Q: The target is a bacterial 23S rRNA methyltransferase: MSKNHEWDHRRGYSVVALENPRNSINVGQILRGAFCFRANYVVVAGRKWESDQDFQDPEMPLPADTPKAWRHVPLVYKDSIQESLPFGCTPVAIEMTENAISLADFVHPERAMYVFGSEYGGIKQETVNWCEKTVYIPTRVSLNLAVTVNLVLYDRMNKRHGLNLPKDDLEKFGI
The starting minibinder is: SNKDKQVEYVKSYRASIEAVFEYLVLNEKNLKILEKAMEKALKIAEKAEKTGDKKDINEFFELLNKITDGFIKFMQ

Modelled complex:
């Protein structure tokens, strides 16, 4: 590998891959989080999502005057997670399994595809078995899909690049 | 209805914020600002869940957008 391929290790390359997502509100929030934490694109895999009419709902809870920045993150449709893997990326399943690594202890690969399952059934066992690593978030309850994605992407950005958040000033943070 | 769908989404999101907060208290170095942001989000989510009013639901989603903008601002 040439020195030009050892670009900024702090940012790296990341993809969010969603297997059979069911709720378009989640996909919208995931696209916003992907833009925020600089994921390269989002994949939606599975025939069920491709036929979902929820994206056509004119009453989706998106503010009318909100900047459309999250629309600048490519949204790619594929038949399967496995065909979506970019060259050199580690496929990382985000799922509670007996051999999963806690997110708290996880060292994020420079190039990663993070795989998340449906709101109701999680990730197919075949897909989990195919992934190189499995990571879980040690919470008492299952998390909303968009929250799960955003936490993983936050954790990646914080560990690999770092975040210089204001100590405790909400006004400086913008809320 | 679409309103009921939004209220159920807020409920799910609120429960997740509570769980994430517990996780971050144990594991996170940026705790103080994240704790304050999450407490504000929980308060606004609770109101939206309780009332179901479109105004309150919109305020919740607008807060999520502002939190995202805050992170973007400080990623340099």
């Amino acid at each position: 590998m040439s020195k030009n391929h050892e670009w900024d290790h702090r940012r790296g390359y990341s993809v969010v891959a969603l297997e059979n997502p069911r709720n378009s509100i989640n996909v919208g929030q995931i696209l916003r989080g992907a833009f925020c934490f600089r994921a390269n694109y989002v994949v939606v895999a599975g025939r069920k999502w491709e036929s979902d009419q929820d994206f056509q709902d004119p009453e989706m809870p998106l503010p009318a005057d909100t900047p459309k920045a999250w629309r600048h993150v490519p949204l790619v449709y594929k038949d399967s997670i496995q065909e979506s893997l970019p060259f050199g990326c580690t496929p990382v399943a985000i799922e509670m399994t007996e051999n999963a690594i806690s997110l708290a202890d996880f060292v994020h690969p420079e190039r990663a595809m993070y795989v998340f399952g449906s709101e109701y059934g999680g990730i197919k066992q075949e897909t989990v078995n195919w992934c190189e690593k499995t990571v879980y978030i040690p919470t008492r309850v299952s998390l909303n899909l968009a929250v799960t994605v955003n936490l993983v992407l936050y954790d990646r950005m914080n560990k690999r690049h770092g975040l210089n958040l204001p100590k405790d000033d909400l006004e400086k943070f913008g809320i | 209805s679409n309103k009921d769908k939004q209220v159920e989404y807020v409920k799910s999101y609120r429960a997740s914020i509570e769980a994430v907060f517990e996780y971050l208290v144990l594991n996170e170095k940026n705790l103080k600002i994240l704790e304050k942001a999450m407490e504000k989000a929980l308060k606004i989510a609770e109101k939206a869940e309780k009332t179901g009013d479109k105004k309150d639901i919109n305020e919740f989603f607008e807060l999520l957008n502002k939190i995202t903008d805050g992170f973007i601002k400080f990623m340099q």
Every structure and binding outcome here comes from computation rather than experiment. What does Y13->F/L64->P do to the binder?

A: It ranks far worse. In helix 1, F13 keeps tyrosine's contact with target V147 and adds N144, while P64 moves closer to target Q29. Proline may strain helix 3, though the missing hydroxyl could also matter.

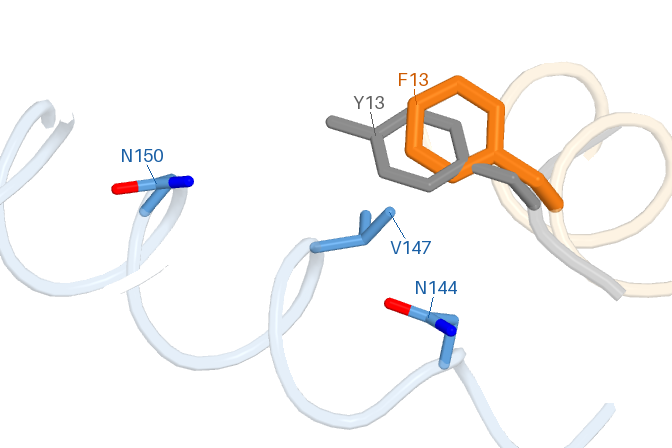
Y13->F, with the old side chain gray, the new one orange, and target N144, V147 and N150 blue. These views use one predicted model apiece and draw its polar contacts as dashes; some don't hold up in repeat predictions, and the text doesn't count them.

Q: What about Y9->E/E62->N on the starting design?

A: Predicted affinity increases, making this the best design so far. Y9 hydrogen-bonds to target N26, whereas E9 bonds to N23 and N144, whose amides suit a carboxylate. Binder Y13 takes over the N26 bond, and N62 meets target A64. Either change could be responsible.

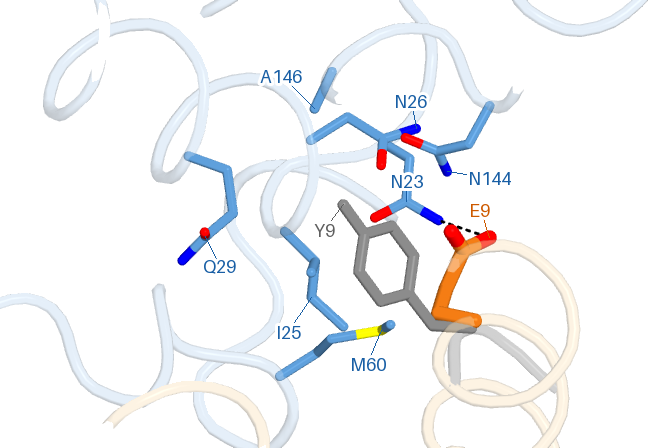
Y9->E near target N23, I25, N26 and N144.

Q: And adding N27->Y/M75->Y?

A: The pair is predicted to be advantageous and carries forward. Y27 rests against target A104, which asparagine only grazes. In the binder's tail, Y75 keeps methionine's target partners, R38, M157 and H161. The broad rings may cover more surface.

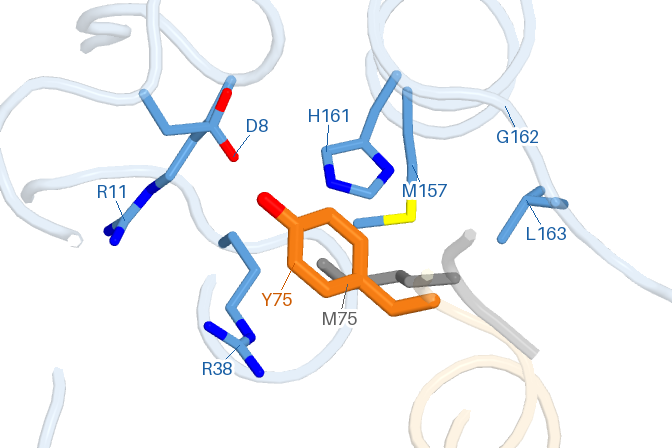
M75->Y beside target R38, M157 and H161.

Q: How does E22->L/Y27->R fare?

A: It ranks worse. R27 still lies against target A104, but L22 gives up glutamate's salt bridge to target R140 and finds no steady partner. Losing that charge pair is a plausible cause.

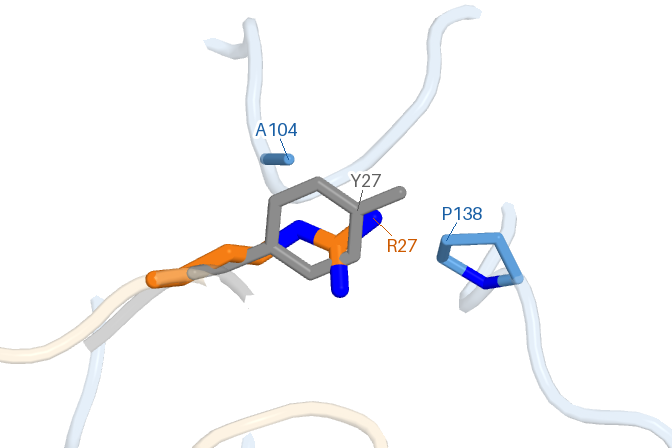
Y27->R next to target A104 and P138.

Q: What happens with F61->Y/F71->I in helix 3?

A: Predicted affinity decreases sharply. F71 sits among target F37, Y154, L163, L165 and F173; isoleucine loses L165 and probably fills this hydrophobic pocket less well. Position 61 also trades target I25 for Q29 and P61, so both may contribute.

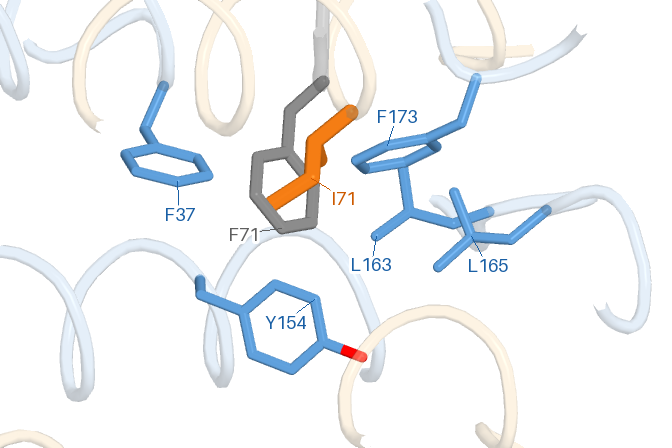
F71->I among target F37, Y154, L163, L165 and F173.

Q: And S12->Y/Y23->I in helix 1?

A: This is expected to hurt greatly. I23 still contacts target P138 and L151 but has no hydroxyl to bond with the A104 backbone. Y12 exchanges serine's hydrogen bond to target N144 for packing. Between them, binder A19 and V20 lose contacts, suggesting a poorly seated helix.

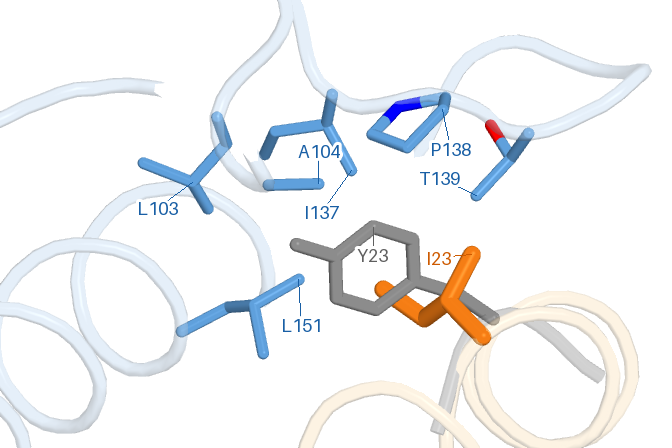
Y23->I with target A104, I137, P138 and L151.

Q: What about E22->I/Y23->A?

A: It ranks far worse. The changes remove the groups that bond to target R140 and A104, which may unanchor this end of helix 1. The modelled pose is too uncertain to describe new contacts.

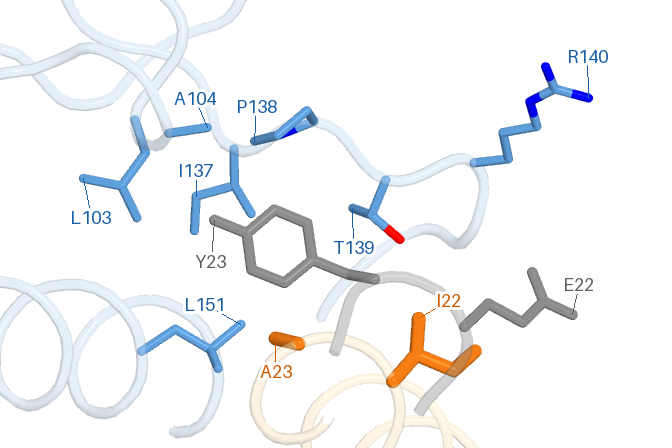
E22->I/Y23->A with target A104, P138, R140 and L151.

Q: How about Q6->L/Y75->M?

A: That is predicted to be tolerated, ranking about level, and is not kept. L6 loses glutamine's hydrogen bond to the target's E59 backbone and only brushes I25. M75 retains target R38 and M157 but not H161. Tyrosine therefore seems dispensable at 75.

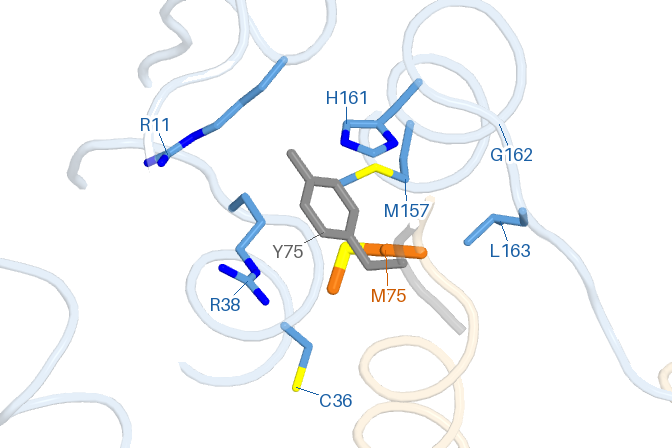
Y75->M near target R38, M157 and H161.

Q: And L64->Y/Y75->K?

A: Predicted affinity decreases steeply. L64 scarcely reaches target Q29, while Y75 lies against target R38, M157 and H161. A ring at 64 might crowd the interface, or lysine might repel R38, but without a reliable pose these remain guesses.

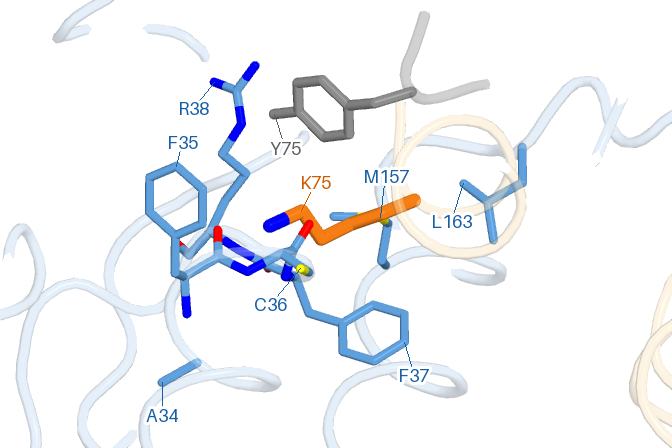
Y75->K laid onto the earlier design's pose, near target F37, R38 and M157.

Q: What does Q6->L/L31->D do?

A: It ranks better and becomes the best design so far. Here L6 replaces the bond to target E59 with hydrophobic contacts to M60 and L62. Binder L31, in a loop, has no steady target partner, and D31 just skims target Y154 and L165. Aspartate may suit an exposed loop, though its contribution is not isolated.

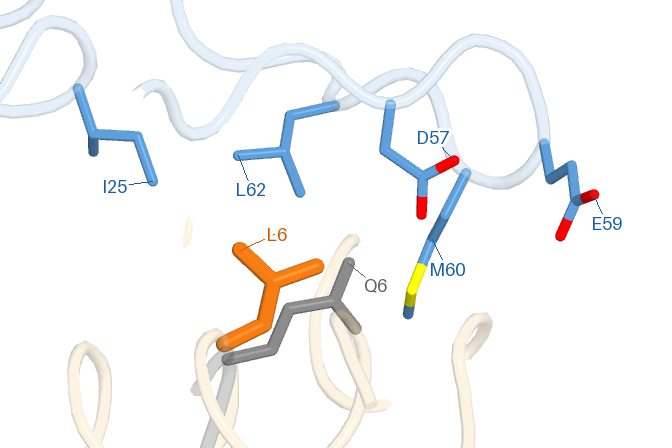
Q6->L beside target E59, M60 and L62.

Q: From there, what about L34->K/Q76->N?

A: The pair is predicted to be very damaging. L34 in helix 2 nestles against target Y154 and L165; lysine holds neither, and the binder shifts. Charge probably suits this hydrophobic patch poorly. The binder's last residue also loses its backbone hydrogen bond to target H161.

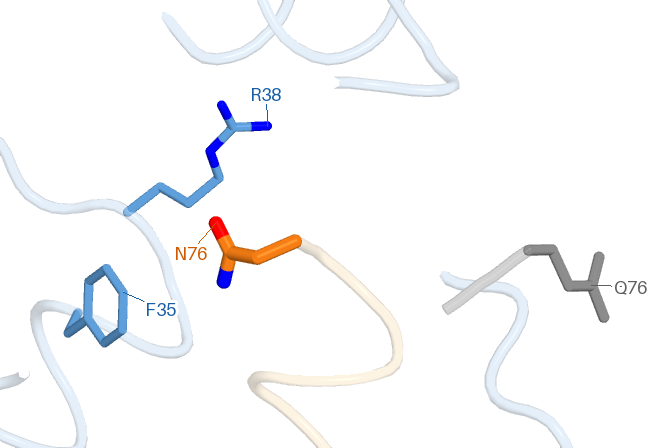
Q76->N near target F35 and R38, with the old binder laid onto the new pose.

Q: How does Y13->L/I67->M compare?

A: It ranks far worse. Y13 touches target I25, Q29, N144, A146 and V147 and hydrogen-bonds to N26; leucine keeps only N144. M67 also loses isoleucine's contact with target I175. As phenylalanine at 13 appears in another low-ranking design, both ring and hydroxyl may matter.

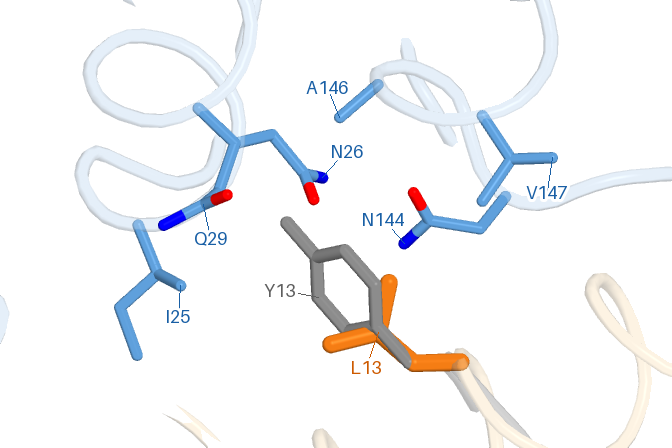
Y13->L among target I25, N26, Q29, N144 and V147.

Q: And A19->Y/A37->F?

A: Predicted affinity decreases. Y19 reaches beyond target T139 to R140 and V141, and F37 engages target L170, F173 and I175 far more than alanine does. However, binder Y27 loses target P138, and binder L34 loses target Y154. The added bulk may disturb neighboring packing.

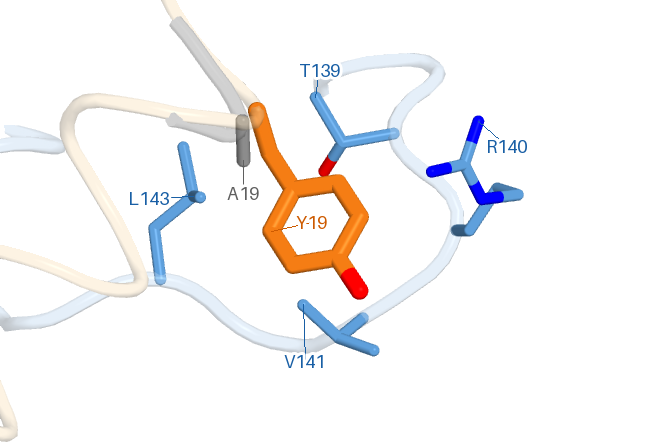
A19->Y beside target T139, R140, V141 and L143.

Q: What happens with K54->E/Q76->N?

A: This is expected to hurt. K54 in helix 3 bonds to the target's E59 backbone and touches M60; glutamate does neither and may be repelled by E59. N76 again lacks the backbone bond to target H161, so the cause could lie at either site.

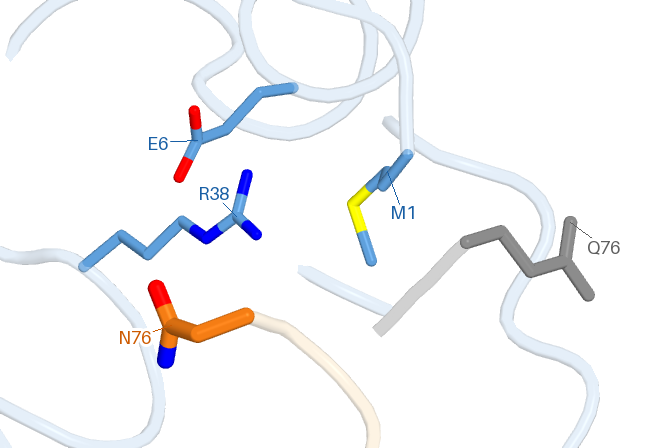
Q76->N near target M1, E6 and R38, with the old binder laid onto the new pose.

Q: How about E28->M/F71->L?

A: It ranks far worse. Loop residue M28 gains contacts with target Y154 and N158 that glutamate lacks, while L71 stays in its pocket but loses target L163. Together with the isoleucine design, this suggests the pocket prefers an aromatic ring, although neither change occurs alone.

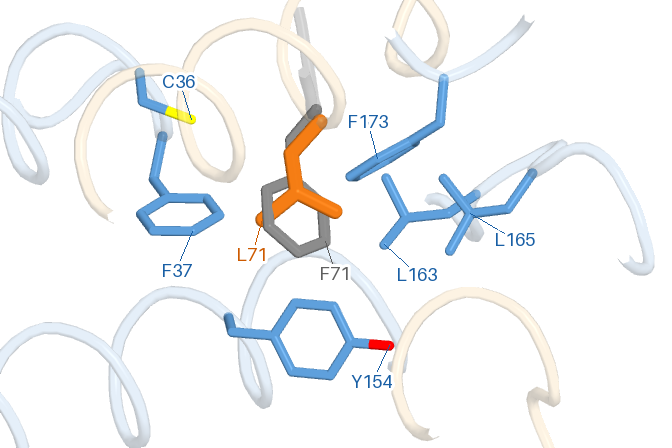
F71->L among target F37, Y154, L163, L165 and F173.

Q: What does I33->M/I67->L do?

A: Predicted affinity hardly moves, and the best design so far stands. M33 keeps target L165, P166, L170 and F173 but loses the contacts with K167 through D169. Position 67 switches from target I175 to F173, and binder K36 gains a salt bridge to target D168. These exchanges may balance out.

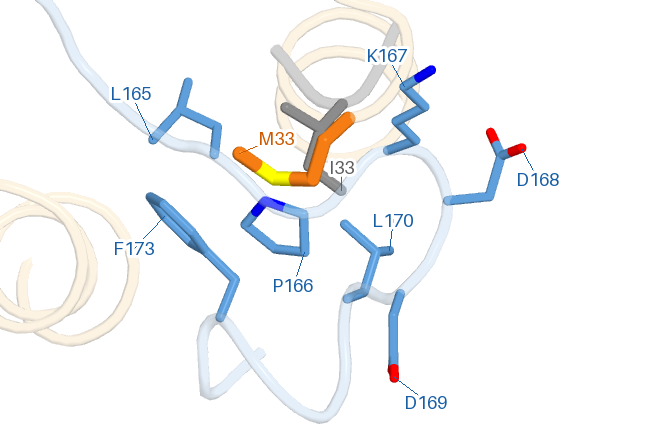
I33->M along the target loop, including L165, P166, L170 and F173.

Q: And S16->G/K54->E?

A: That is predicted to be severely damaging. S16 fits against target L143 and V147 and bonds to the N144 backbone. Glycine loses the bond and most of the packing, and may loosen helix 1. E54 again lets go of target E59 and M60.

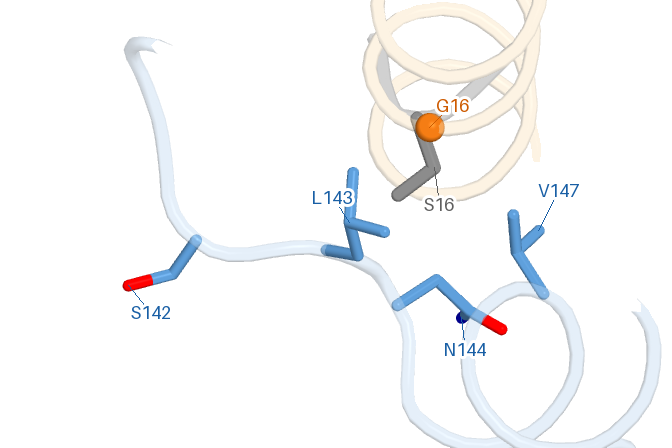
S16->G near target S142, L143, N144 and V147.

Q: What about K5->D/K54->V?

A: The pair is predicted to be tolerated, with no gain, and is not kept. K5 only grazes target F55, so aspartate has little to lose. V54 gives up target E59 and M60, while binder N58 gains a bond to the target's P61 backbone. Lysine at 54 thus looks replaceable; the E54 designs may suffer from the negative charge or their accompanying changes.

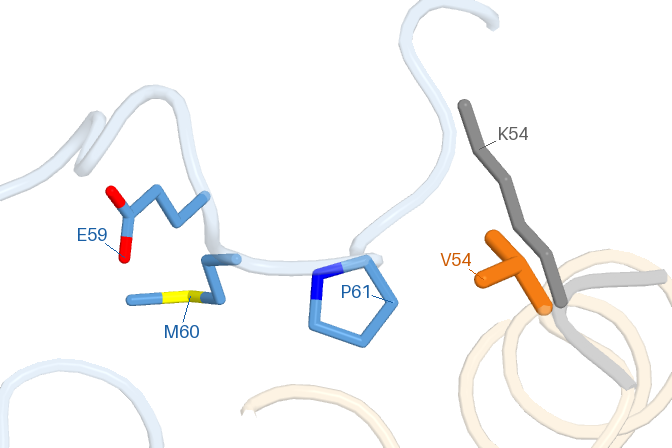
K54->V beside target E59, M60 and P61.

Q: Which design is best overall?

A: The one carrying Q6->L/Y9->E/N27->Y/L31->D/E62->N/M75->Y, which ranks far better than the start and has a confidently predicted interface: SNKDKLVEEVKSYRASIEAVFEYLVLYEKNDKILEKAMEKALKIAEKAEKTGDKKDINEFFNLLNKITDGFIKFYQ

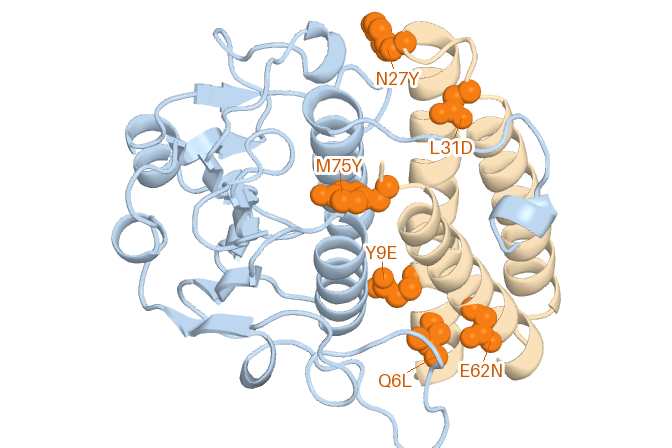
The final complex, with the target pale blue, the binder pale orange and side chains that differ from the start as orange spheres.

Q: What does this target want from a binder?

A: Because the changes come in pairs, individual preferences are inferences. On helix 1, the predictions favor hydrogen-bonding tyrosines at 13 and 23 for target N26 and A104, small polar serines at 12 and 16 for target N144, and glutamates at 9 and 22 for target N23 and R140. Binder L6 and Y27 add packing at either end.

Around target Y154, L165 and F173, they favor hydrophobic side chains, especially leucine at 34 and phenylalanine at 71. Binder positions 33, 67 and 75 appear to accept some other hydrophobic residues.

The predictions argue against charge at 34, an acid at 54, lysine at 75, glycine at 16, proline or tyrosine at 64, large rings at 12, 19 and 37, and aliphatic replacements for the rings at 13, 23 and 71.